# Successive edits to a nanobody against ribonuclease VapC

The target was the ribonuclease VapC from Actinomycetota, shown here as a sequence that may be one domain of the protein: MRRVFVDTGAFVAMRNRAEIEHLAARRTMGALIEAGVGLFTSNYVVAETYTALLVRAGRGEAVAWGTAFRAGRALELVRVDERVEDEAWSIIVAHQDKAWSYVDATSFALMEREGTDEAFAFDRDFTQRGLRVHPRASS

The binder was a nanobody of 116 residues, numbered sequentially along the chain, and its starting sequence was: EVQLVESGGGLVQAGGSLRLSCAASGSISNINVMGWYRQAPGKQRVVVASISSAGRILYSNSVKGRFTISRDNAKNTVYLQMNSLKPEDTAVYYCWLALSVFFDYWGQGTQVTVSS

Backbone model:
């Protein structure tokens, strides 16, 4: 089964109707469901998503999202451990011309360990990393 | 598409009780979690209580011991029994459900007014 990593921007765009990417996110999720892909994310992305929703959509939406996530998951949670953190730091040091966040670097390291190159993301860092990003940029 | 219909709101004196219900209809296969939120005038919408499909229940501290959430999975309905009501409980109460972390729905809200 194809596995697609879900980044913070995808969660936020799906849940906050005020996001510019909201409609694109909904179309992308529809396509991923139709394709039958497995979805996964990391505990770092979960923490970042809650904070992003709190700031951009308000406490009600952030708590609603967190409540849904903790009640049962439609997607797999993969935990970032010390080895993934070490690999993420190596990625940061090796790409001195990039401004990748620590969370993004942990996502890249985790995706490598999980053997996948597909992400549901809006952050340009994923494209810069050379990953297969959903939705695709217009051709 | 999912529709949520709340009922049971109204005016009640402090110390009284109300029972809210919310029925979900439409394209429903699995409901991950259902809950109640409330919004007092000029305030943010806040969680009151939630109940997962596995039966995990959470309450806000302000309602613990006074409110009871329950659900009827056969009817896709969630209930909120509100006892020992206080004027501070006055708000619009919104039913909420999530099918997943990606898809959630809100009801139109029902007014609860607690007079002193």
């Amino acid at each position: 089964m194809r596995r697609v990593f879900v980044d913070t921007g995808a969660f936020v765009a799906m849940r906050n109707r005020a996001e510019i990417e909201h409609l694109a996110a909904r179309r992308t999720m529809g396509a991923l469901i139709e394709a039958g892909v497995g979805l996964f994310t990391s505990n770092y992305v979960v923490a970042e998503t809650y904070t992003a929703l709190l700031v951009r959509a308000g406490r009600g939406e952030a708590v609603a999202w967190g409540t849904a996530f903790r009640a049962g998951r439609a997607l797999e949670l993969v935990r970032v451990d010390e080895r993934v953190e070490d690999e993420a730091w190596s990625i940061i040091v090796a790409h001195q011309d990039k401004a990748w966040s620590y969370v993004d670097a942990t996502s890249f390291a985790l995706m490598e360990r999980e053997g996948t190159d597909e992400a549901f993301a809006f952050d340009r860092d994923f494209t810069q990393r050379g990953l297969r990003v959903h939705p695709r940029a217009s051709s | 598409e999912v529709q949520l219909v709340e009922s049971g709101g109204g005016l009640v004196q402090a110390g009284g009780s109300l029972r809210l219900s919310c029925a979900a209809s439409g394209s429903i296969s699995n409901i991950n979690v259902m809950g109640w939120y409330r919004q007092a005038p000029g305030k943010q919408r806040v969680v009151v209580a939630s109940i997962s499909s596995a039966g995990r229940i959470l309450y806000s501290n302000s309602v613990k011991g006074r409110f009871t959430i329950s659900r009827d999975n056969a009817k896709n309905t969630v209930y909120l029994q509100m006892n020992s009501l206080k004027p501070e409980d006055t708000a619009v109460y919104y039913c909420w459900l999530a099918l997943s972390v990606f898809f959630d729905y809100w009801g139109q809200g029902t007014q609860v007014t607690v007079s002193s």

VapC proteins are the toxin halves of bacterial toxin–antitoxin pairs. Every structure and outcome described below was computed, not measured, and whether any of these designs really binds is unknown.

The modelled site on the target was largely helical and largely apolar. One part was a greasy pocket lined by V6, F11, M14, M29, L39 and L75. Beside it ran a helix carrying E61, V63, A64, W65, T67, A68, F69 and A71, whose small alanines left a shallow surface. Charge was sparse: R15 and E61 lay near the pocket, and R70 sat towards the edge.

In the starting design, F102 of the binder's CDR3 filled the pocket and F103 lay against M14, M29 and I33. W96 and V101, also in CDR3, covered the helix, while D104 formed a salt bridge with R15. N32 and V33 of CDR1 met A68 and A71, and framework residues Y37 and V47 reached A64 and V63. In each step below, edits were made to the parent, the best design so far.

## 1. S50E/D104P

The first step paired S50E in CDR2 with D104P in CDR3. Predicted affinity fell by a large margin, and the parent was kept. S50 had made only slight contact with target T67, whereas D104 had held R15 in a salt bridge, though close to the like charge of E61. No reliable pose was predicted for the variant. Proline cannot carry the charge that paired with R15, which may have contributed, but the two edits were not separated.

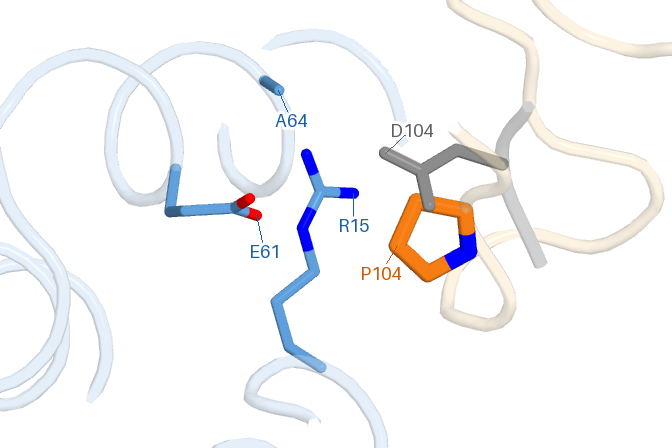
Close-up of D104P, with the old side chain in gray, the new one in orange and target residues R15, E61 and A64 in blue. These views use one predicted model apiece and draw its polar contacts as dashes; the text counts only contacts that most of the models share.

## 2. V33I

This step made a single edit in CDR1, V33I. The variant scored far below the parent, which stayed in place. V33 had packed against target A68 and A71, and with isoleucine the model no longer placed the binder with confidence. The two side chains are equally greasy, so the likelier problem is size: the larger one may have been too bulky for this close contact.

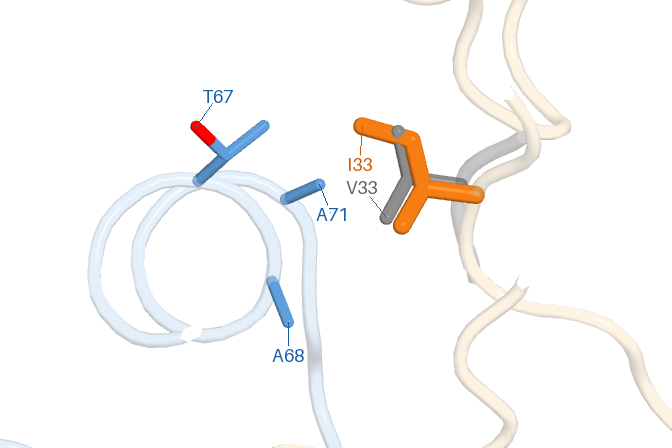
Close-up of V33I near target residues T67, A68 and A71.

## 3. N32I/W96E

Here N32I in CDR1 was joined with W96E in CDR3. Predicted affinity rose by a large margin, and the double variant became the parent. N32 had hydrogen-bonded through its side chain to the backbone of A68 and G72; I32 gave that up and packed on A68. W96 had covered A64, T67 and A68, while E96 kept only A64. Contacts from V33 and S52 were also lost, so the tally does not account for the gain. An apolar side chain does suit the alanine surface at position 32, but the share owed to each edit is unknown.

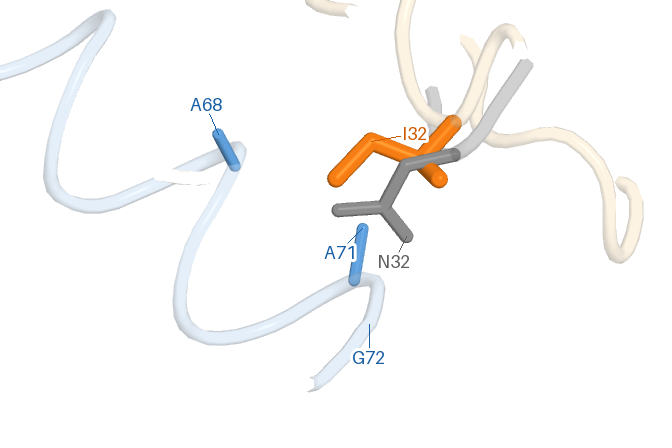
Close-up of N32I near target residues A68, A71 and G72.

## 4. R56Y

R56Y changed one residue of CDR2. The variant scored far below the parent, which was retained. R56 had only grazed target R70, and no trustworthy pose was returned for Y56. With so little contact to lose, the interface does not explain the size of the fall.

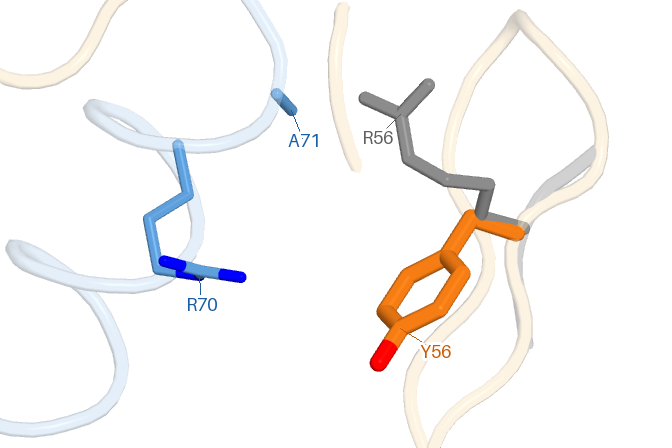
Close-up of R56Y, laid onto the earlier design's pose, near target residues R70 and A71.

## 5. E96Y/A98Q

Two CDR3 residues were changed together, E96Y and A98Q. Predicted affinity fell far, so the parent stood. E96 had packed on target A64, and A98 had lightly touched R15 and A68. The variant had no dependable pose. Both new side chains are larger than the old ones, and crowding against the helix is a possible cause, though neither edit can be singled out.

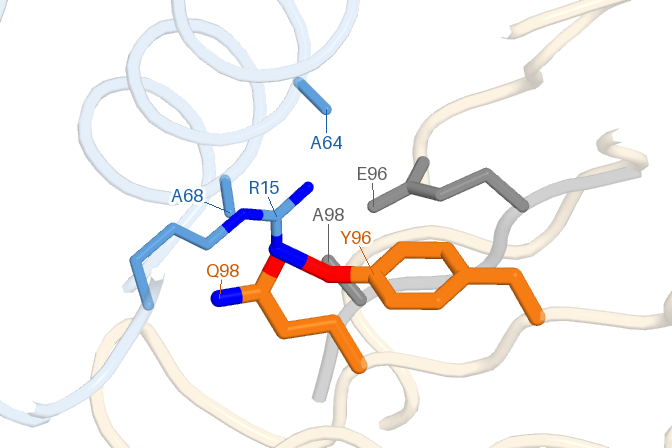
Close-up of E96Y and A98Q near target residues R15, A64 and A68.

## 6. F102W

F102W exchanged one aromatic residue for another at the tip of CDR3. It scored below the parent, a plain loss but not an extreme one, and was not carried forward. W102 still packed on all six pocket residues: V6, F11, M14, M29, L39 and L75. Elsewhere E96 gained a salt bridge with R15, while the backbone hydrogen bonds from S100 to R15 and from V101 to W65 disappeared. Tryptophan is larger than phenylalanine, and may have filled the pocket only at the expense of its surroundings.

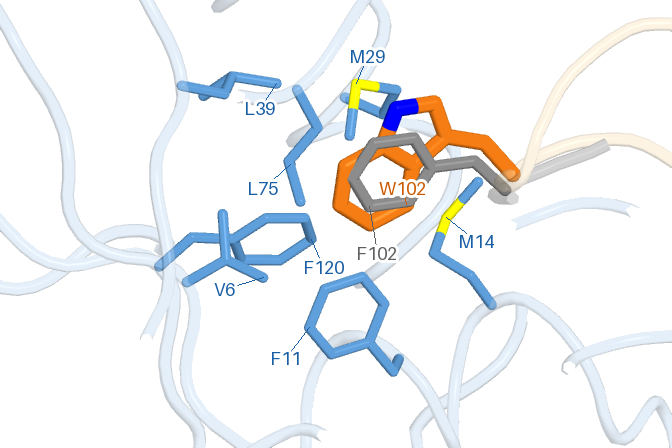
Close-up of F102W near target residues V6, F11, M14, M29, L39, L75 and F120.

## 7. R56K/F102A

This step combined R56K in CDR2 with F102A in CDR3. Predicted affinity dropped by a large margin and the parent was unchanged. A102 kept M14 and M29 but lost V6, F11, L39 and L75, and K56 lay close to the like charge of R70. New salt bridges, E96 with R15 and D104 with R26, did not offset the change. The small alanine probably left much of the pocket empty, although R56K may also have played a part.

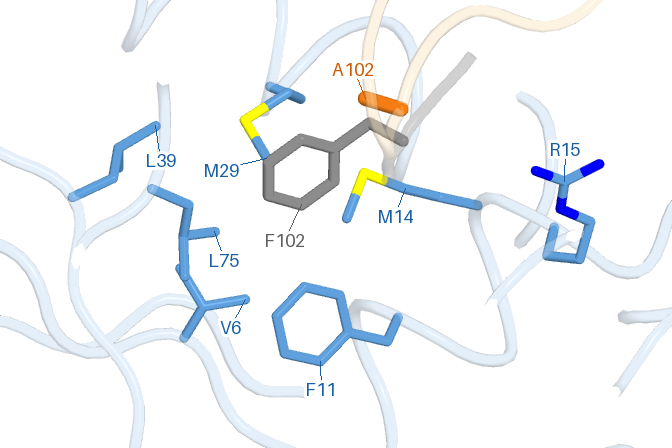
Close-up of F102A near target residues V6, F11, M14, R15, M29, L39 and L75.

## 8. R56N/V101S

R56N in CDR2 was tried with V101S in CDR3. The pair scored far below the parent, which remained. V101 had packed on target F69, and its backbone had hydrogen-bonded to R15 and W65; R56 had barely met R70. No pose could be assigned with confidence. Serine is more polar than valine and so less suited to F69, but the loss cannot be pinned on either edit.

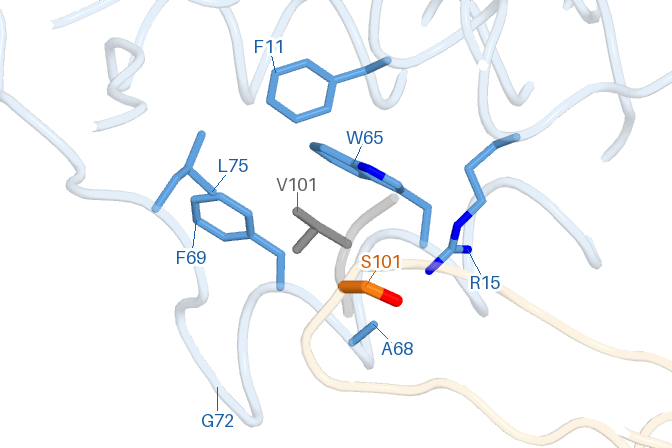
Close-up of V101S, laid onto the earlier design's pose, near target residues F11, R15, W65, A68, F69, G72 and L75.

## 9. I32H/S100W

I32H in CDR1 came together with S100W in CDR3. Predicted affinity fell far, leaving the parent as it was. I32 had packed on target A68, and the backbone of S100 had hydrogen-bonded to R15. The model gave no firm placement for the variant. Histidine is more polar than isoleucine and tryptophan much bulkier than serine; either could have disturbed the fit.

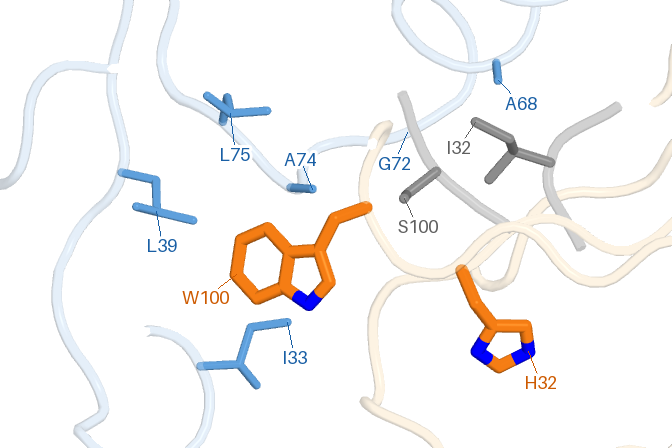
Close-up of S100W and I32H near target residues I33, L39, A68, G72, A74 and L75.

## 10. S100N

S100N was made alone in CDR3. The variant scored far below the parent and was set aside. Yet N100 kept the backbone hydrogen bond to R15, and V101 even gained packing on L75. R56 did come close to the like charge of R70, but the contacts offer no convincing reason for so large a fall.

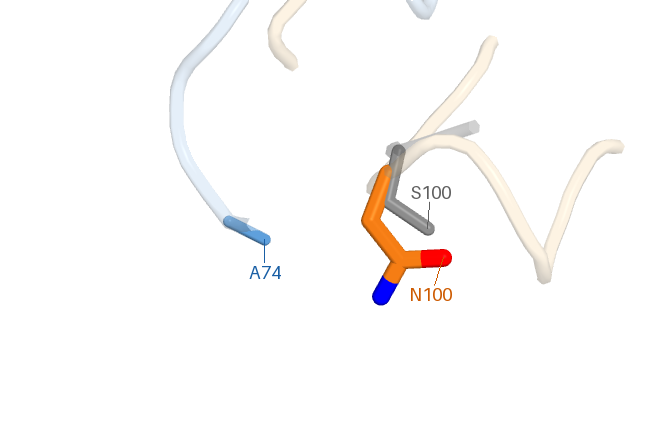
Close-up of S100N near target residue A74.

## 11. S52V/D104G

The edits were S52V in CDR2 and D104G in CDR3. Predicted affinity rose, a plain gain, and the variant became the new parent. S52 had only brushed target A71, whereas V52 packed on it. G104 gave up the salt bridge with R15 and also removed the like charge near E61. V33 now packed on A68, and the side chain of Y37 hydrogen-bonded to the backbone of A64. Valine's greasy surface probably suits A71 better than serine's, but the edits were tested only as a pair.

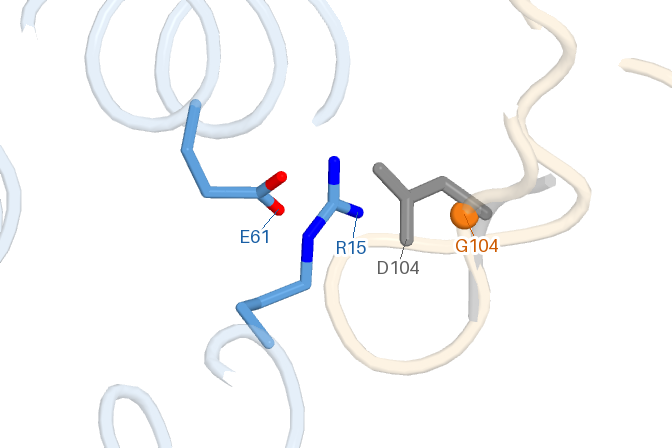
Close-up of D104G near target residues R15 and E61.

## 12. V101A

V101A trimmed one CDR3 side chain. The variant scored above the parent, again by a plain margin, and took its place. V101 had packed on F11, A68 and F69; A101 kept only F69, along with the backbone hydrogen bonds to R15 and W65. Fewer contacts do not explain a gain, though the smaller side chain may have eased crowding in this tight region.

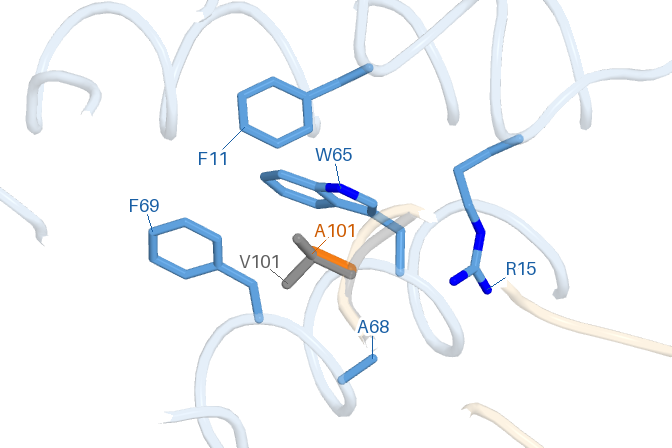
Close-up of V101A near target residues F11, R15, W65, A68 and F69.

## 13. I32R/G104R

Arginine was introduced twice, as I32R in CDR1 and G104R in CDR3. Predicted affinity fell by a large margin, and the parent held. R104 formed a salt bridge with E61 and packed on W65 and A68, but R32 merely skimmed A71 and G72, where I32 had packed on A68 and A71. The backbone hydrogen bonds from S100 and A101 to R15 were lost too. A charged side chain is a poor match for the alanine surface, which may be part of the reason.

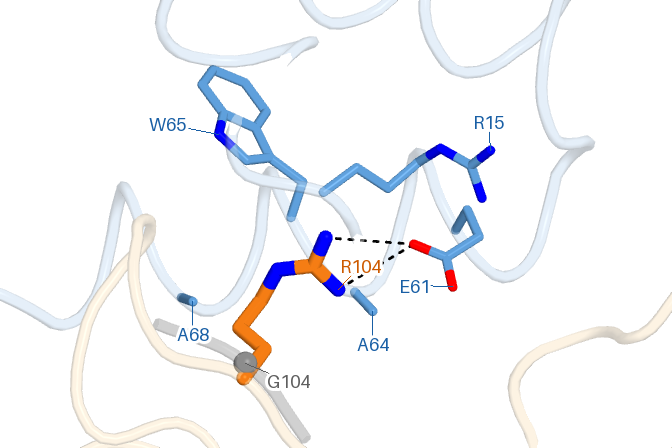
Close-up of G104R near target residues R15, E61, A64, W65 and A68.

## 14. A101N/F102E

Neighbouring CDR3 residues were changed here, A101N and F102E. The variant scored far below the parent, which was kept. The binder's pose shifted: E102 touched F69 and L75 but no longer V6, F11, M14, M29 or L39, and N101 lost its backbone hydrogen bonds to R15 and W65. A negative charge is unlikely to be welcome in so greasy a pocket, though A101N may have added to the loss.

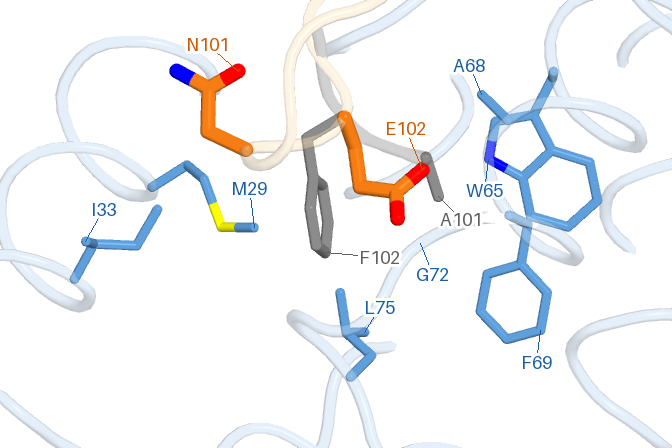
Close-up of F102E and A101N near target residues M29, I33, W65, A68, F69, G72 and L75.

## 15. F102Y

F102Y was a single edit at the pocket residue of CDR3. Predicted affinity again fell far, and the parent did not change. Y102 still packed on F11, M14, M29 and L75 but lost V6 and L39. E96 gained a salt bridge with R15, while S100 and A101 lost their backbone hydrogen bonds to that same residue. Tyrosine adds a polar hydroxyl to the ring, which probably sits poorly among apolar side chains.

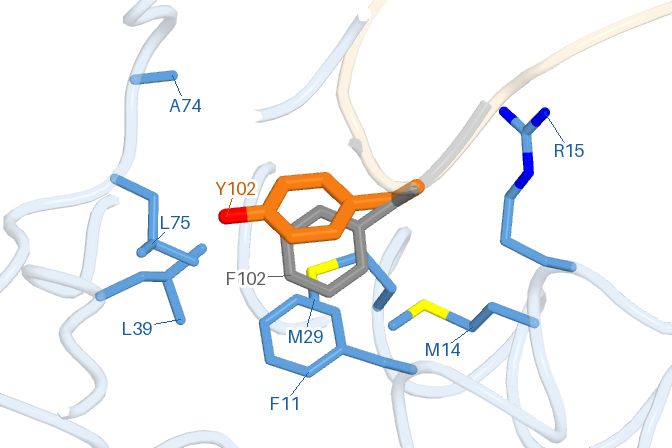
Close-up of F102Y near target residues F11, M14, R15, M29, L39, A74 and L75.

## 16. S100G/F103D

The last step joined S100G with F103D, both in CDR3. The pair scored far below the parent and was not adopted. F103 had packed on M14, M29 and I33; D103 only grazed M14 and R15. G100 lost the backbone hydrogen bond to R15, and F102 no longer reached L39. Replacing a large apolar ring with a small charged group likely weakened this part of the interface, but the contribution of S100G was not isolated.

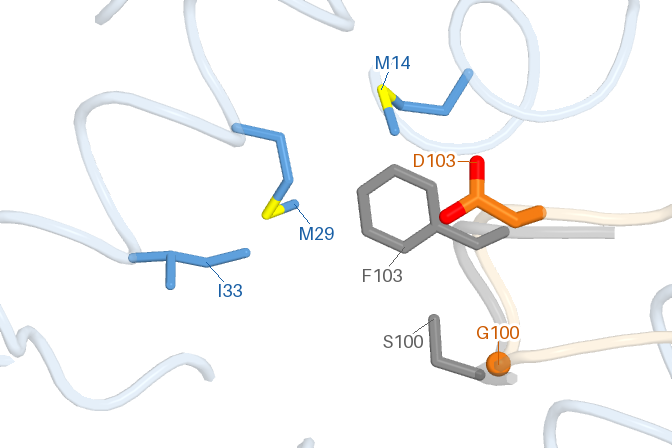
Close-up of F103D and S100G near target residues M14, M29 and I33.

## The best design

The overall best was the variant from step 12, carrying N32I, S52V, W96E, V101A and D104G. It scored far above the starting design, with a confidently predicted interface: EVQLVESGGGLVQAGGSLRLSCAASGSISNIIVMGWYRQAPGKQRVVVASIVSAGRILYSNSVKGRFTISRDNAKNTVYLQMNSLKPEDTAVYYCELALSAFFGYWGQGTQVTVSS

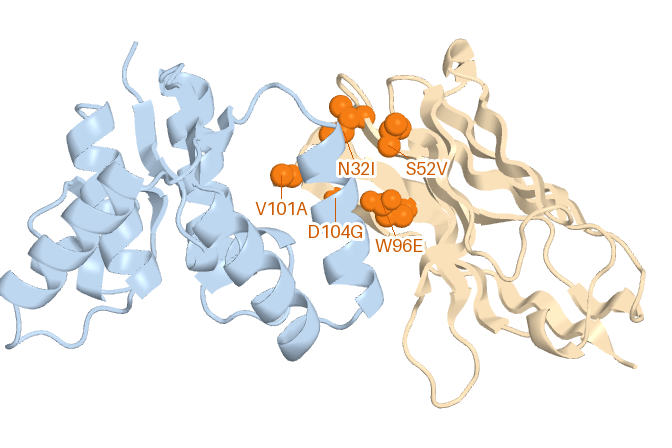
The whole final complex, with the target in pale blue, the binder in pale orange and the side chains that differ from the start as orange spheres.

## What this target wants from a binder

The predictions favor a binder built around F102. Its pocket called for a phenylalanine: tryptophan and tyrosine, each tested alone, both lost, and alanine and glutamate lost in company with other edits. F103 beside it appears to want an apolar ring as well, though its only replacement, aspartate, came with S100G.

Against the alanines of the helix, the predictions favor compact, greasy side chains: isoleucine at 32, valine at 33 and valine at 52. Histidine and arginine at 32 fell in paired edits, and isoleucine at 33 fell alone, so both polarity and excess size are best avoided here. At 101, alanine did better than valine, while serine and asparagine were tried only in losing pairs.

S100 is best left alone, since asparagine failed by itself and glycine and tryptophan failed in pairs. R56 also seems worth keeping, because tyrosine alone lost heavily, although its contacts do not show why. Glutamate at 96 and glycine at 104 belong to the best design, but each arrived with a partner, so their own value is uncertain.

Finally, new polar contacts were a poor guide. A salt bridge between E96 and R15 appeared in several losing variants, and one between R104 and E61 did not rescue another. For this site, the predictions favor filling the greasy pocket and fitting the alanine surface closely over adding charge.